A phenylalanine on one of the target's helices lies at the heart of this site, flanked by leucines and an isoleucine, with charged side chains nearby. The target is a bacterial protein containing a polymerase nucleotidyl transferase domain, and the binder is a 63-residue minibinder.

Target sequence: MSSVLQRRKAQQAELIALGRQFAERAKAALGAVTVWVYGSVARGDFNVWSDVDVLLVAARLPEDPLERFRLLIHLAPPGVEPKGYTEAEFRRFLQQRKAQVLAMLRPRILLVDDLHLEAQLSKAMDARP

Starting binder: QFSDKELREFKEIAIEEVKEKYGDDVKILESEENSIKLKTPDGTILFTFKDDNNPVFQPGIIQ

In silico complex, binder last:
Amino acid sequence: MSSVLQRRKAQQAELIALGRQFAERAKAALGAVTVWVYGSVARGDFNVWSDVDVLLVAARLPEDPLERFRLLIHLAPPGVEPKGYTEAEFRRFLQQRKAQVLAMLRPRILLVDDLHLEAQLSKAMDARP
Amino acid sequence: QFSDKELREFKEIAIEEVKEKYGDDVKILESEENSIKLKTPDGTILFTFKDDNNPVFQPGIIQ
């Protein structure tokens, strides 16, 4: 087994653990949530400077972009880059098959799925024209 | 694109939240049109603001 491959797998696990820490904080603050890791960590092409991209979906988030940003960075441990949608926003994006959202989450790593969104997302991914 | 006012407000929030974590040991290294770079005891944090459904920040390189 290549030692480079072993180090990369260990580094990815550490980055995923930061995302999981964010998910725990989000669940404590917001209740039921769904959280994925996406971006370079999910793809496996991260480097030593890469942030962990996480997507949070919660039943409620501030509608004001400034207050949503404040909440998200308040919850984020160092090295985590959060993005957040309400459940209503996210379900609407899936119904509309918003290409930017679908592309962002291909590939993805599921951390928690209290809102049961993974199956709906997978269905939207498979139903491509 | 975010307006100049929105970008200023995002930077103010970024500074406030980083100071909440690190106290007085936070220094502004650079402030550009769409970004702000902060020095902390744990390293440098870069916030970059994009015009999408949610603002995106990018925590800096931990050194």

All structures and changes in binding described here are computational predictions, with no measurement to confirm them.

That central residue is the target's F69. The binder's first helix lies against it and its neighbours L66, R70 and I73, while binder F47, F49 and F57 approach from the strands. A loop and the last strand extend toward the target's K83, Y85, D51 and W49. Each variant is made from the best design so far and ranked against it.

## Variant 1: E6F

E6F, in the binder's first helix, ranks better. The glutamate only grazes the target's L66, whereas the phenylalanine rests against both P65 and L66. A nonpolar ring probably suits these nonpolar side chains better than a charge does. Binder F10 gives up its contacts with that pair, and binder F49 leaves target F69. F6 is carried forward.

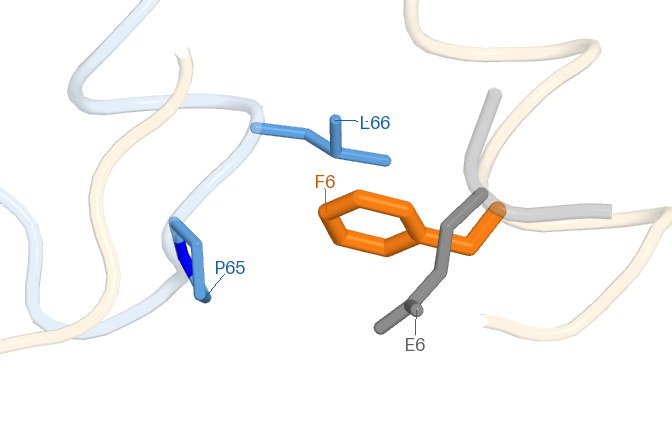
E6F beside target P65 and L66, with the old side chain in gray, the new one in orange and target residues in blue. Here and below, any dashes link polar atoms that lie close in one sampled model; the text goes by what most predictions agree on, which may be fewer bonds.

## Variant 2: F10W

One helical turn along, F10W ranks worse. Both rings contact the target's F69, and binder K5 gains a contact with target L66. The contacts do not explain the decline, though tryptophan may be too bulky here.

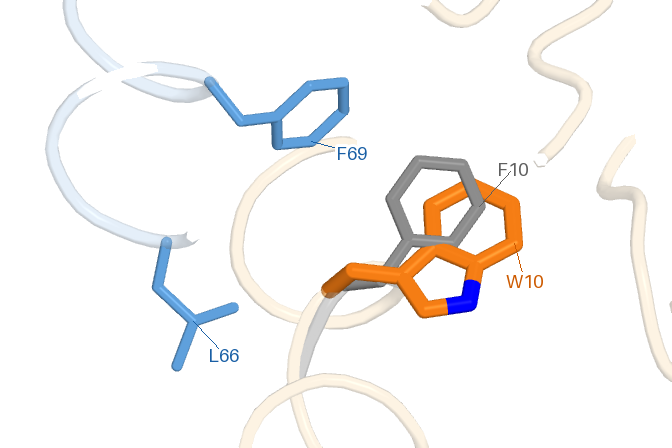
F10W with target L66 and F69.

## Variant 3: A14M

With A14M, the design ranks far worse. The helix alanine sits directly against the target's F69, and with methionine the binder cannot be placed reliably. The likely reason is that this close approach leaves room for only a small side chain.

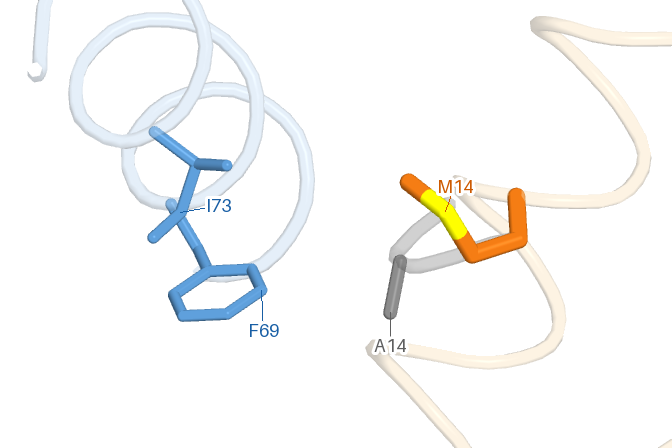
A14M with target F69 and I73.

## Variant 4: V56R and P59D

The pair V56R and P59D ranks worse. In the loop, valine contacts the target's E89, while arginine only brushes E63 and P65. In the last strand, proline lies against target F69, but aspartate finds no consistent partner. The binder shifts, and neither new charge forms a salt bridge, which may account for the result.

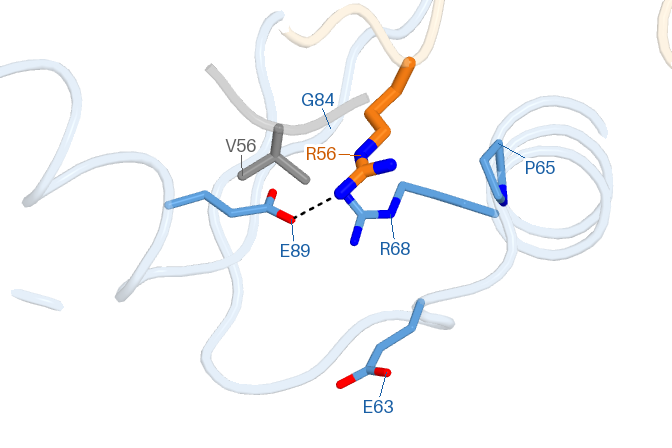
V56R near target E63, P65, R68 and E89, with the old binder laid onto the new pose.

## Variant 5: P55F and P59M

Replacing two prolines, through P55F and P59M, ranks better. Loop position 55 trades the target's F93 for P65, R68 and L72. Position 59 leaves target F69 and lightly touches D51, V80 and E81. Added nonpolar surface and a less constrained backbone could both help, but the two substitutions cannot be judged separately. Both are kept.

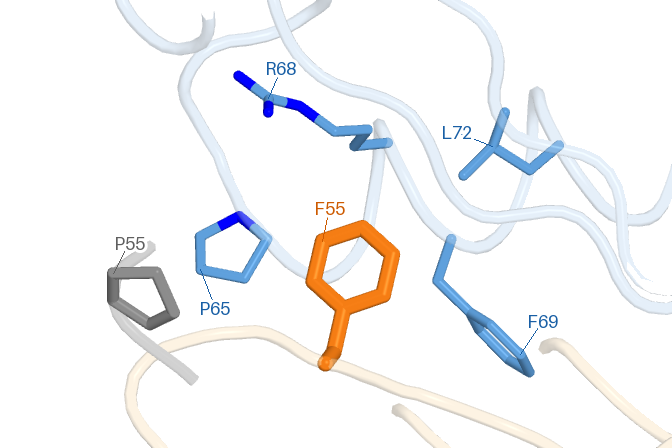
P55F among target P65, R68, F69 and L72, with the old binder laid onto the new pose.

## Variant 6: E9P and F57Y

Together, E9P and F57Y rank worse. Position 9 still meets the target's L66, but binder F6 cedes target P65 and L66 to binder F10. In the last strand, phenylalanine reaches target F69, I73 and P82, while tyrosine retains only F69. Proline may distort the helix, or the hydroxyl may be unwelcome in nonpolar surroundings.

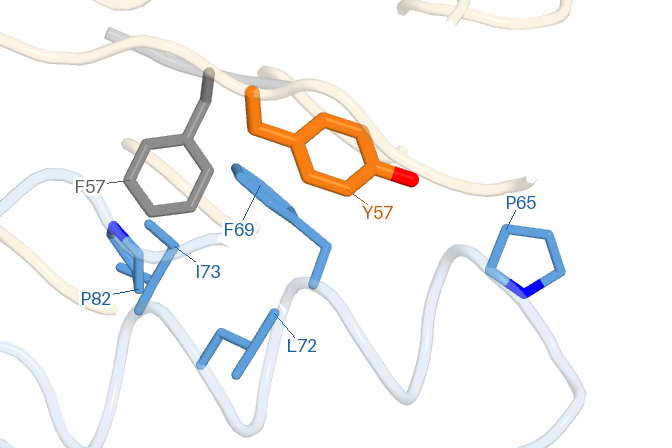
F57Y with target F69, I73 and P82.

## Variant 7: I13W and Q63S

The variant carrying I13W and Q63S ranks far worse. Beforehand, the helix isoleucine nestles among the target's L66, F69 and R70, and the terminal glutamine contacts target W49. Afterward, no dependable binding position emerges. Crowding by tryptophan is plausible, although the serine may also contribute.

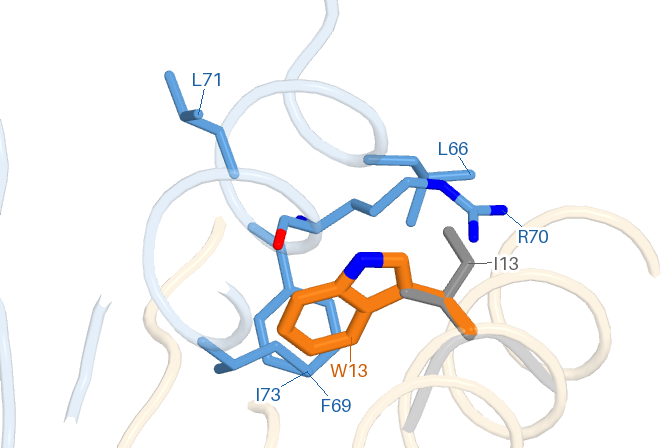
I13W near target L66, F69 and R70, with the variant laid onto the earlier design's pose.

## Variant 8: F6P

F6P ranks worse. The ring covers the target's P65 and L66, whereas proline makes no lasting contact. Binder F10 returns to that pair and binder F49 to target F69, but binder E20 loses its hydrogen bond to target H74. As with glutamate, the comparison suggests that a large nonpolar group is useful here.

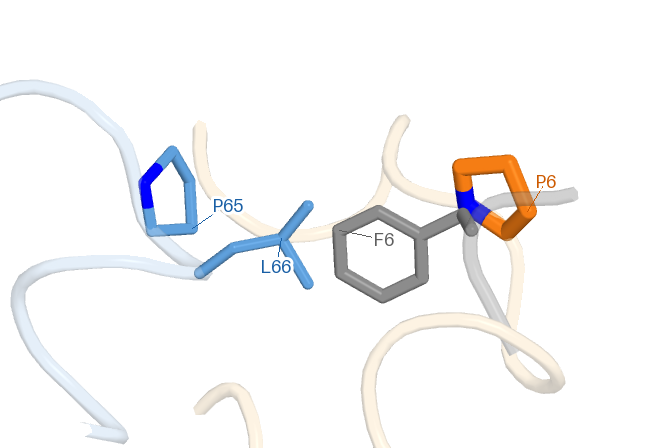
F6P beside target P65 and L66.

## Variant 9: N54Q and I61V

N54Q with I61V ranks about the same. The loop amide stays at the fringe, skimming the target's K83 and Y85 instead of Y85 and F93. Strand position 61 exchanges several faint contacts for a firmer one with target W49. Binder M59 gains a backbone hydrogen bond to target D51, while binder F57 loses F69 and binder Q63 loses W49. Gains and losses seem to cancel, and neither substitution is kept.

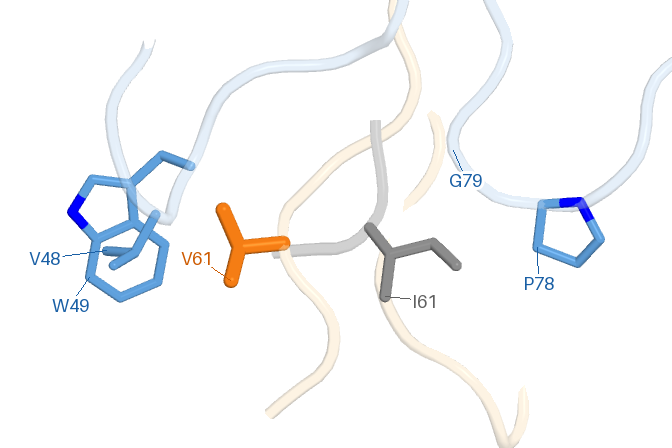
I61V near target W49, P78 and G79.

## Variant 10: I13A, E17Y and F47P

Combining I13A, E17Y and F47P ranks far worse, and the modelled complex becomes uncertain. Originally, I13 contacts the target's L66, F69 and R70, while binder F47, on a strand, contacts F69 and I73. Binder E17 forms a salt bridge with target R70 and a hydrogen bond with H74. Lost packing, lost charge or a proline-disrupted strand could each be responsible.

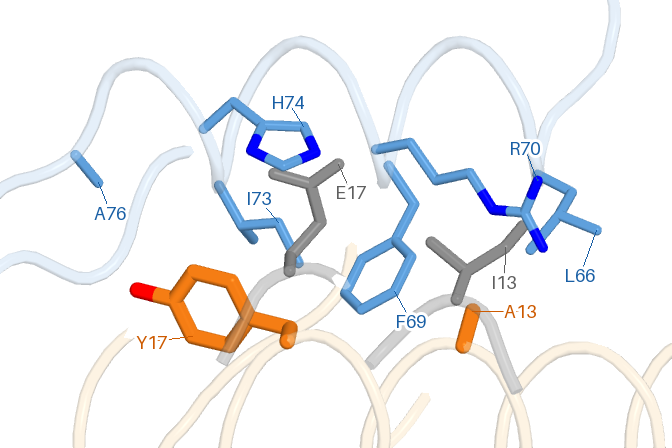
E17Y and I13A near target L66, F69, R70, I73 and H74.

## Variant 11: F10N and F57Y

F10N paired with F57Y ranks far worse. Both original phenylalanines, one on the helix and one on a strand, lean on the target's F69, and without them the binder's placement is unreliable. Bringing two polar groups to this nonpolar surface is probably costly, though their separate shares are unknown.

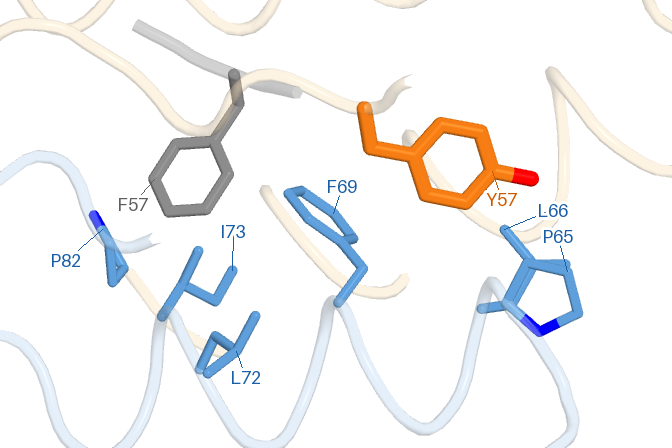
F57Y near target F69, I73 and P82, with the variant laid onto the earlier design's pose.

## Variant 12: V56Y and Q58H

With V56Y and Q58H, the design ranks better. The loop valine has no regular partner by now, whereas tyrosine reaches the target's P65 and R68. Strand position 58 swaps a slight contact with target E81 for one with K83. Binder N53 gains a hydrogen bond to target Q100, and binder F55 meets target Y85. Fuller engagement of the loop may explain the gain. Both substitutions are carried forward.

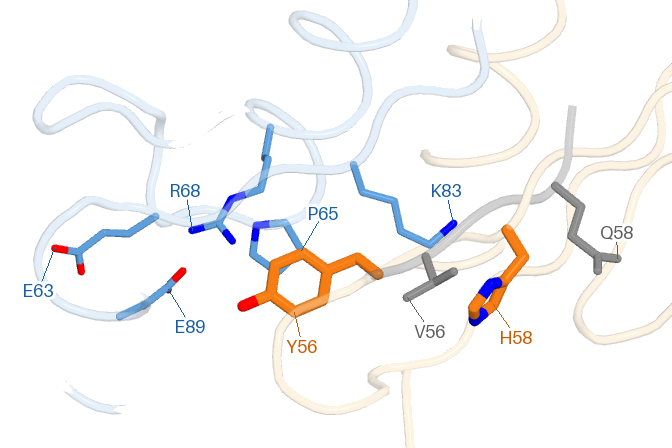
V56Y and Q58H near target P65, R68 and K83, with the old binder laid onto the new pose.

## Variant 13: F10L, N54E and I61Y

The combination of F10L, N54E and I61Y ranks better. In the helix, leucine keeps the target's L66 and F69 but releases P65. Loop position 54 gives up a backbone hydrogen bond to target R68 and contacts with Y85, E89 and F93, forming a salt bridge with K98 instead.

Strand position 61, which simply rested against target D51, now makes a backbone hydrogen bond to it and covers P78 and G79. Binder Y56 also hydrogen-bonds to the backbone of target P65 and F69. The new polar pairings plausibly help, but no substitution can take sole credit. All three are kept.

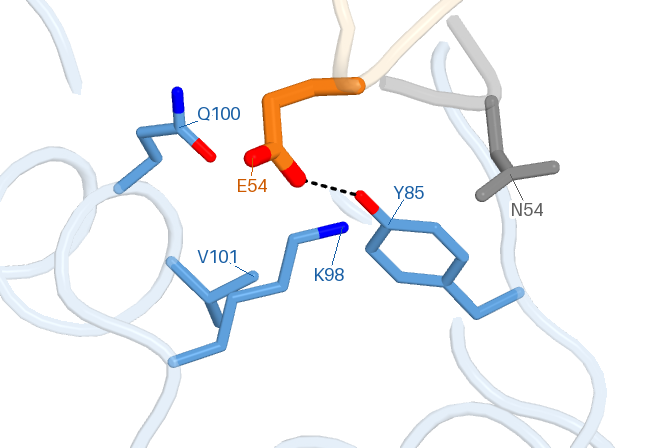
N54E near target Y85 and K98, with the old binder laid onto the new pose.

## Variant 14: H58W and Q63T

H58W with Q63T ranks far worse. The strand histidine now hydrogen-bonds to the target's E81 and K83, while tryptophan merely lies against E81. Position 63 grazes target W49 either way. Binder E54 gains a salt bridge with target R92, but binder Y56 loses its bonds to the target backbone and binder F55 leaves target L55. The missing hydrogen bonds are a likely cause.

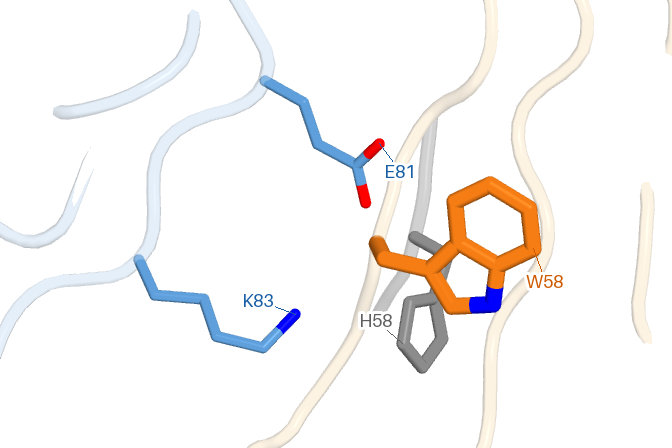
H58W with target E81 and K83.

## Variant 15: E9Y and E17D

Two helix substitutions, E9Y and E17D, rank far worse and leave no trustworthy model of the complex. E9 had contacted the target's L66, and binder E17 had engaged R70, I73 and H74. Aspartate keeps the charge but may be too short to serve these partners, although the tyrosine could also be at fault.

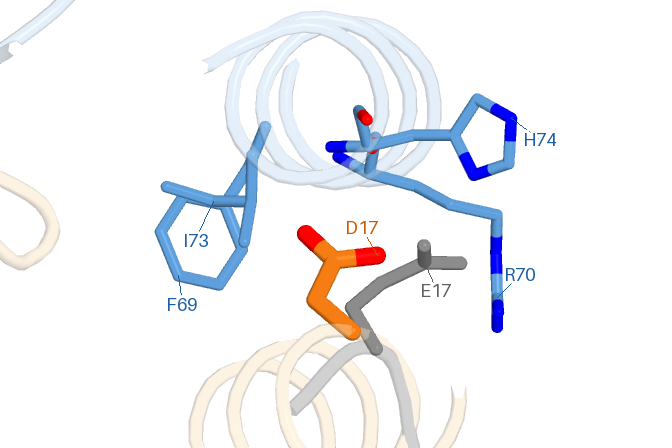
E17D near target R70, I73 and H74, with the variant laid onto the earlier design's pose.

## Variant 16: E17P and E54Q

E17P together with E54Q ranks far worse. The helix proline still touches the target's I73 and H74 but loses the bonds to R70 and H74. The loop glutamine lies against target Y85 instead of pairing with K98. The binder shifts, and its E20 and K21 lose their hydrogen bonds. Binder F55 and F57 gain contacts with target F69 and P82 respectively, which apparently cannot offset the lost salt bridges and possible helix distortion.

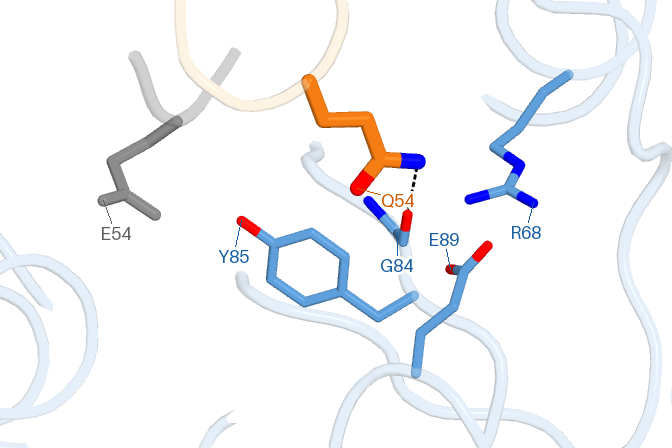
E54Q near target R68, Y85 and E89, with the old binder laid onto the new pose.

## Variant 17: F57L

On its own, F57L ranks far worse. The strand phenylalanine fits against the target's F69 and L72, whereas leucine contacts P82 instead. Binder E20, E54 and Y56 also lose their bonds to target H74, K98 and P65 respectively. Being nonpolar seems insufficient, and the ring's shape may help seat the wider interface.

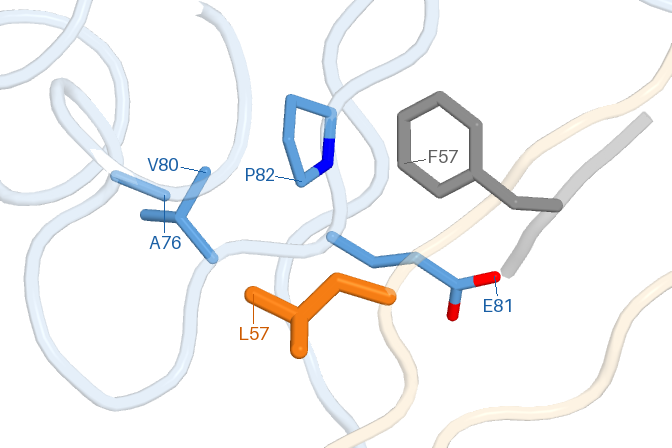
F57L near target V80, E81 and P82, with the old binder laid onto the new pose.

## Variant 18: I13T, E54Y and H58K

The set I13T, E54Y and H58K ranks far worse. Threonine retains the helix contacts with the target's L66, F69 and R70, though with less nonpolar surface. Tyrosine trades the salt bridge to target K98 for contacts with Y85 and F93, and lysine touches E81 without histidine's hydrogen bonds. Binder E17 and E20 also lose target H74. Several losses probably add up.

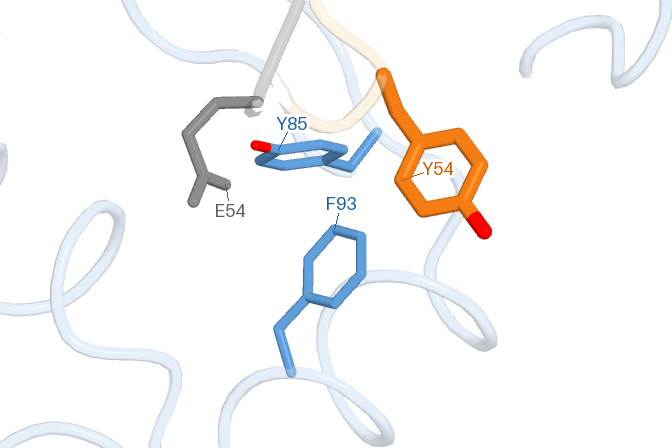
E54Y near target Y85 and F93, with the old binder laid onto the new pose.

## Variant 19: F6Y and I13Q

F6Y with I13Q ranks far worse, and the binder cannot be positioned with confidence. The original helix residues cover the target's P65, L66, F69 and R70. Both replacements add polar groups to a largely nonpolar contact, which may be the problem.

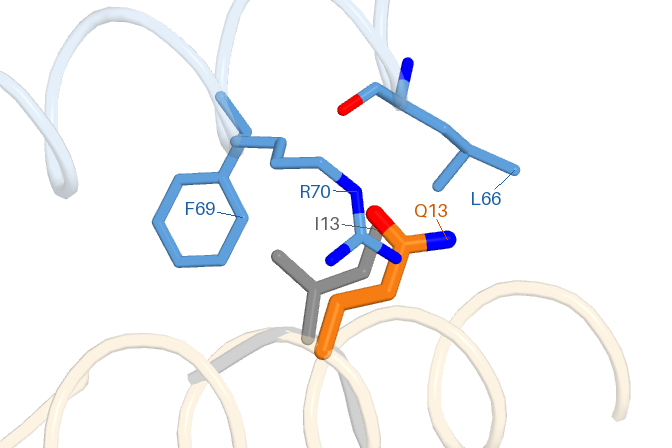
I13Q near target L66, F69 and R70, with the variant laid onto the earlier design's pose.

## What this target wants

The best design overall is variant 13, which carries E6F, F10L, N54E, P55F, V56Y, Q58H, P59M and I61Y. It ranks far better than the start, and its interface is predicted with confidence.

Final binder: QFSDKFLRELKEIAIEEVKEKYGDDVKILESEENSIKLKTPDGTILFTFKDDNEFYFHMGYIQ

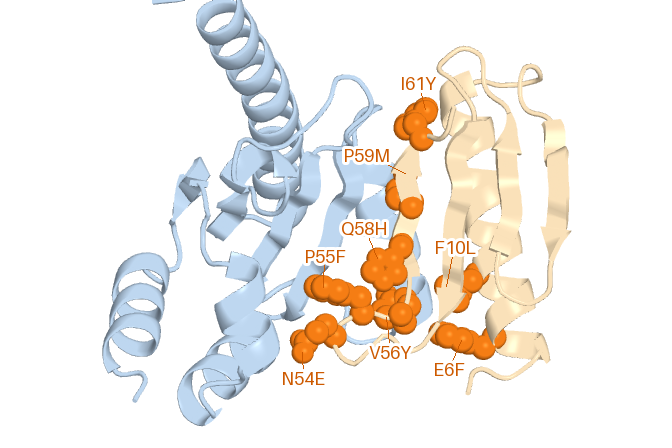
The final complex, with the target in pale blue, the binder in pale orange and side chains that differ from the start as orange spheres.

The predictions favor a closely fitted nonpolar surface around the target's P65, L66, F69 and I73. The binder supplies phenylalanine at 6 and 57, leucine at 10, isoleucine at 13 and a small alanine at 14, supported by F47 and F49. Single substitutions back the choices at 6, 14 and 57, while the evidence for 13 comes only from combinations.

Around this core, the models favor polar side chains that reach a partner: binder E16 and E17 for target R70, E17 and E20 for H74, E54 for K98, and H58 for E81 and K83. Large side chains extend the contact, with binder F55 near target Y85 and M104, Y56 at P65 and F69, M59 at I73 and P82, and Y61 over P78 and G79.

The predictions argue against extra bulk at binder positions 10 and 14, proline in the contact helix, and polar groups at 10, 13 or 57. They also discourage giving up the bonds made by 17, 54 and 58, although those positions were only changed alongside others.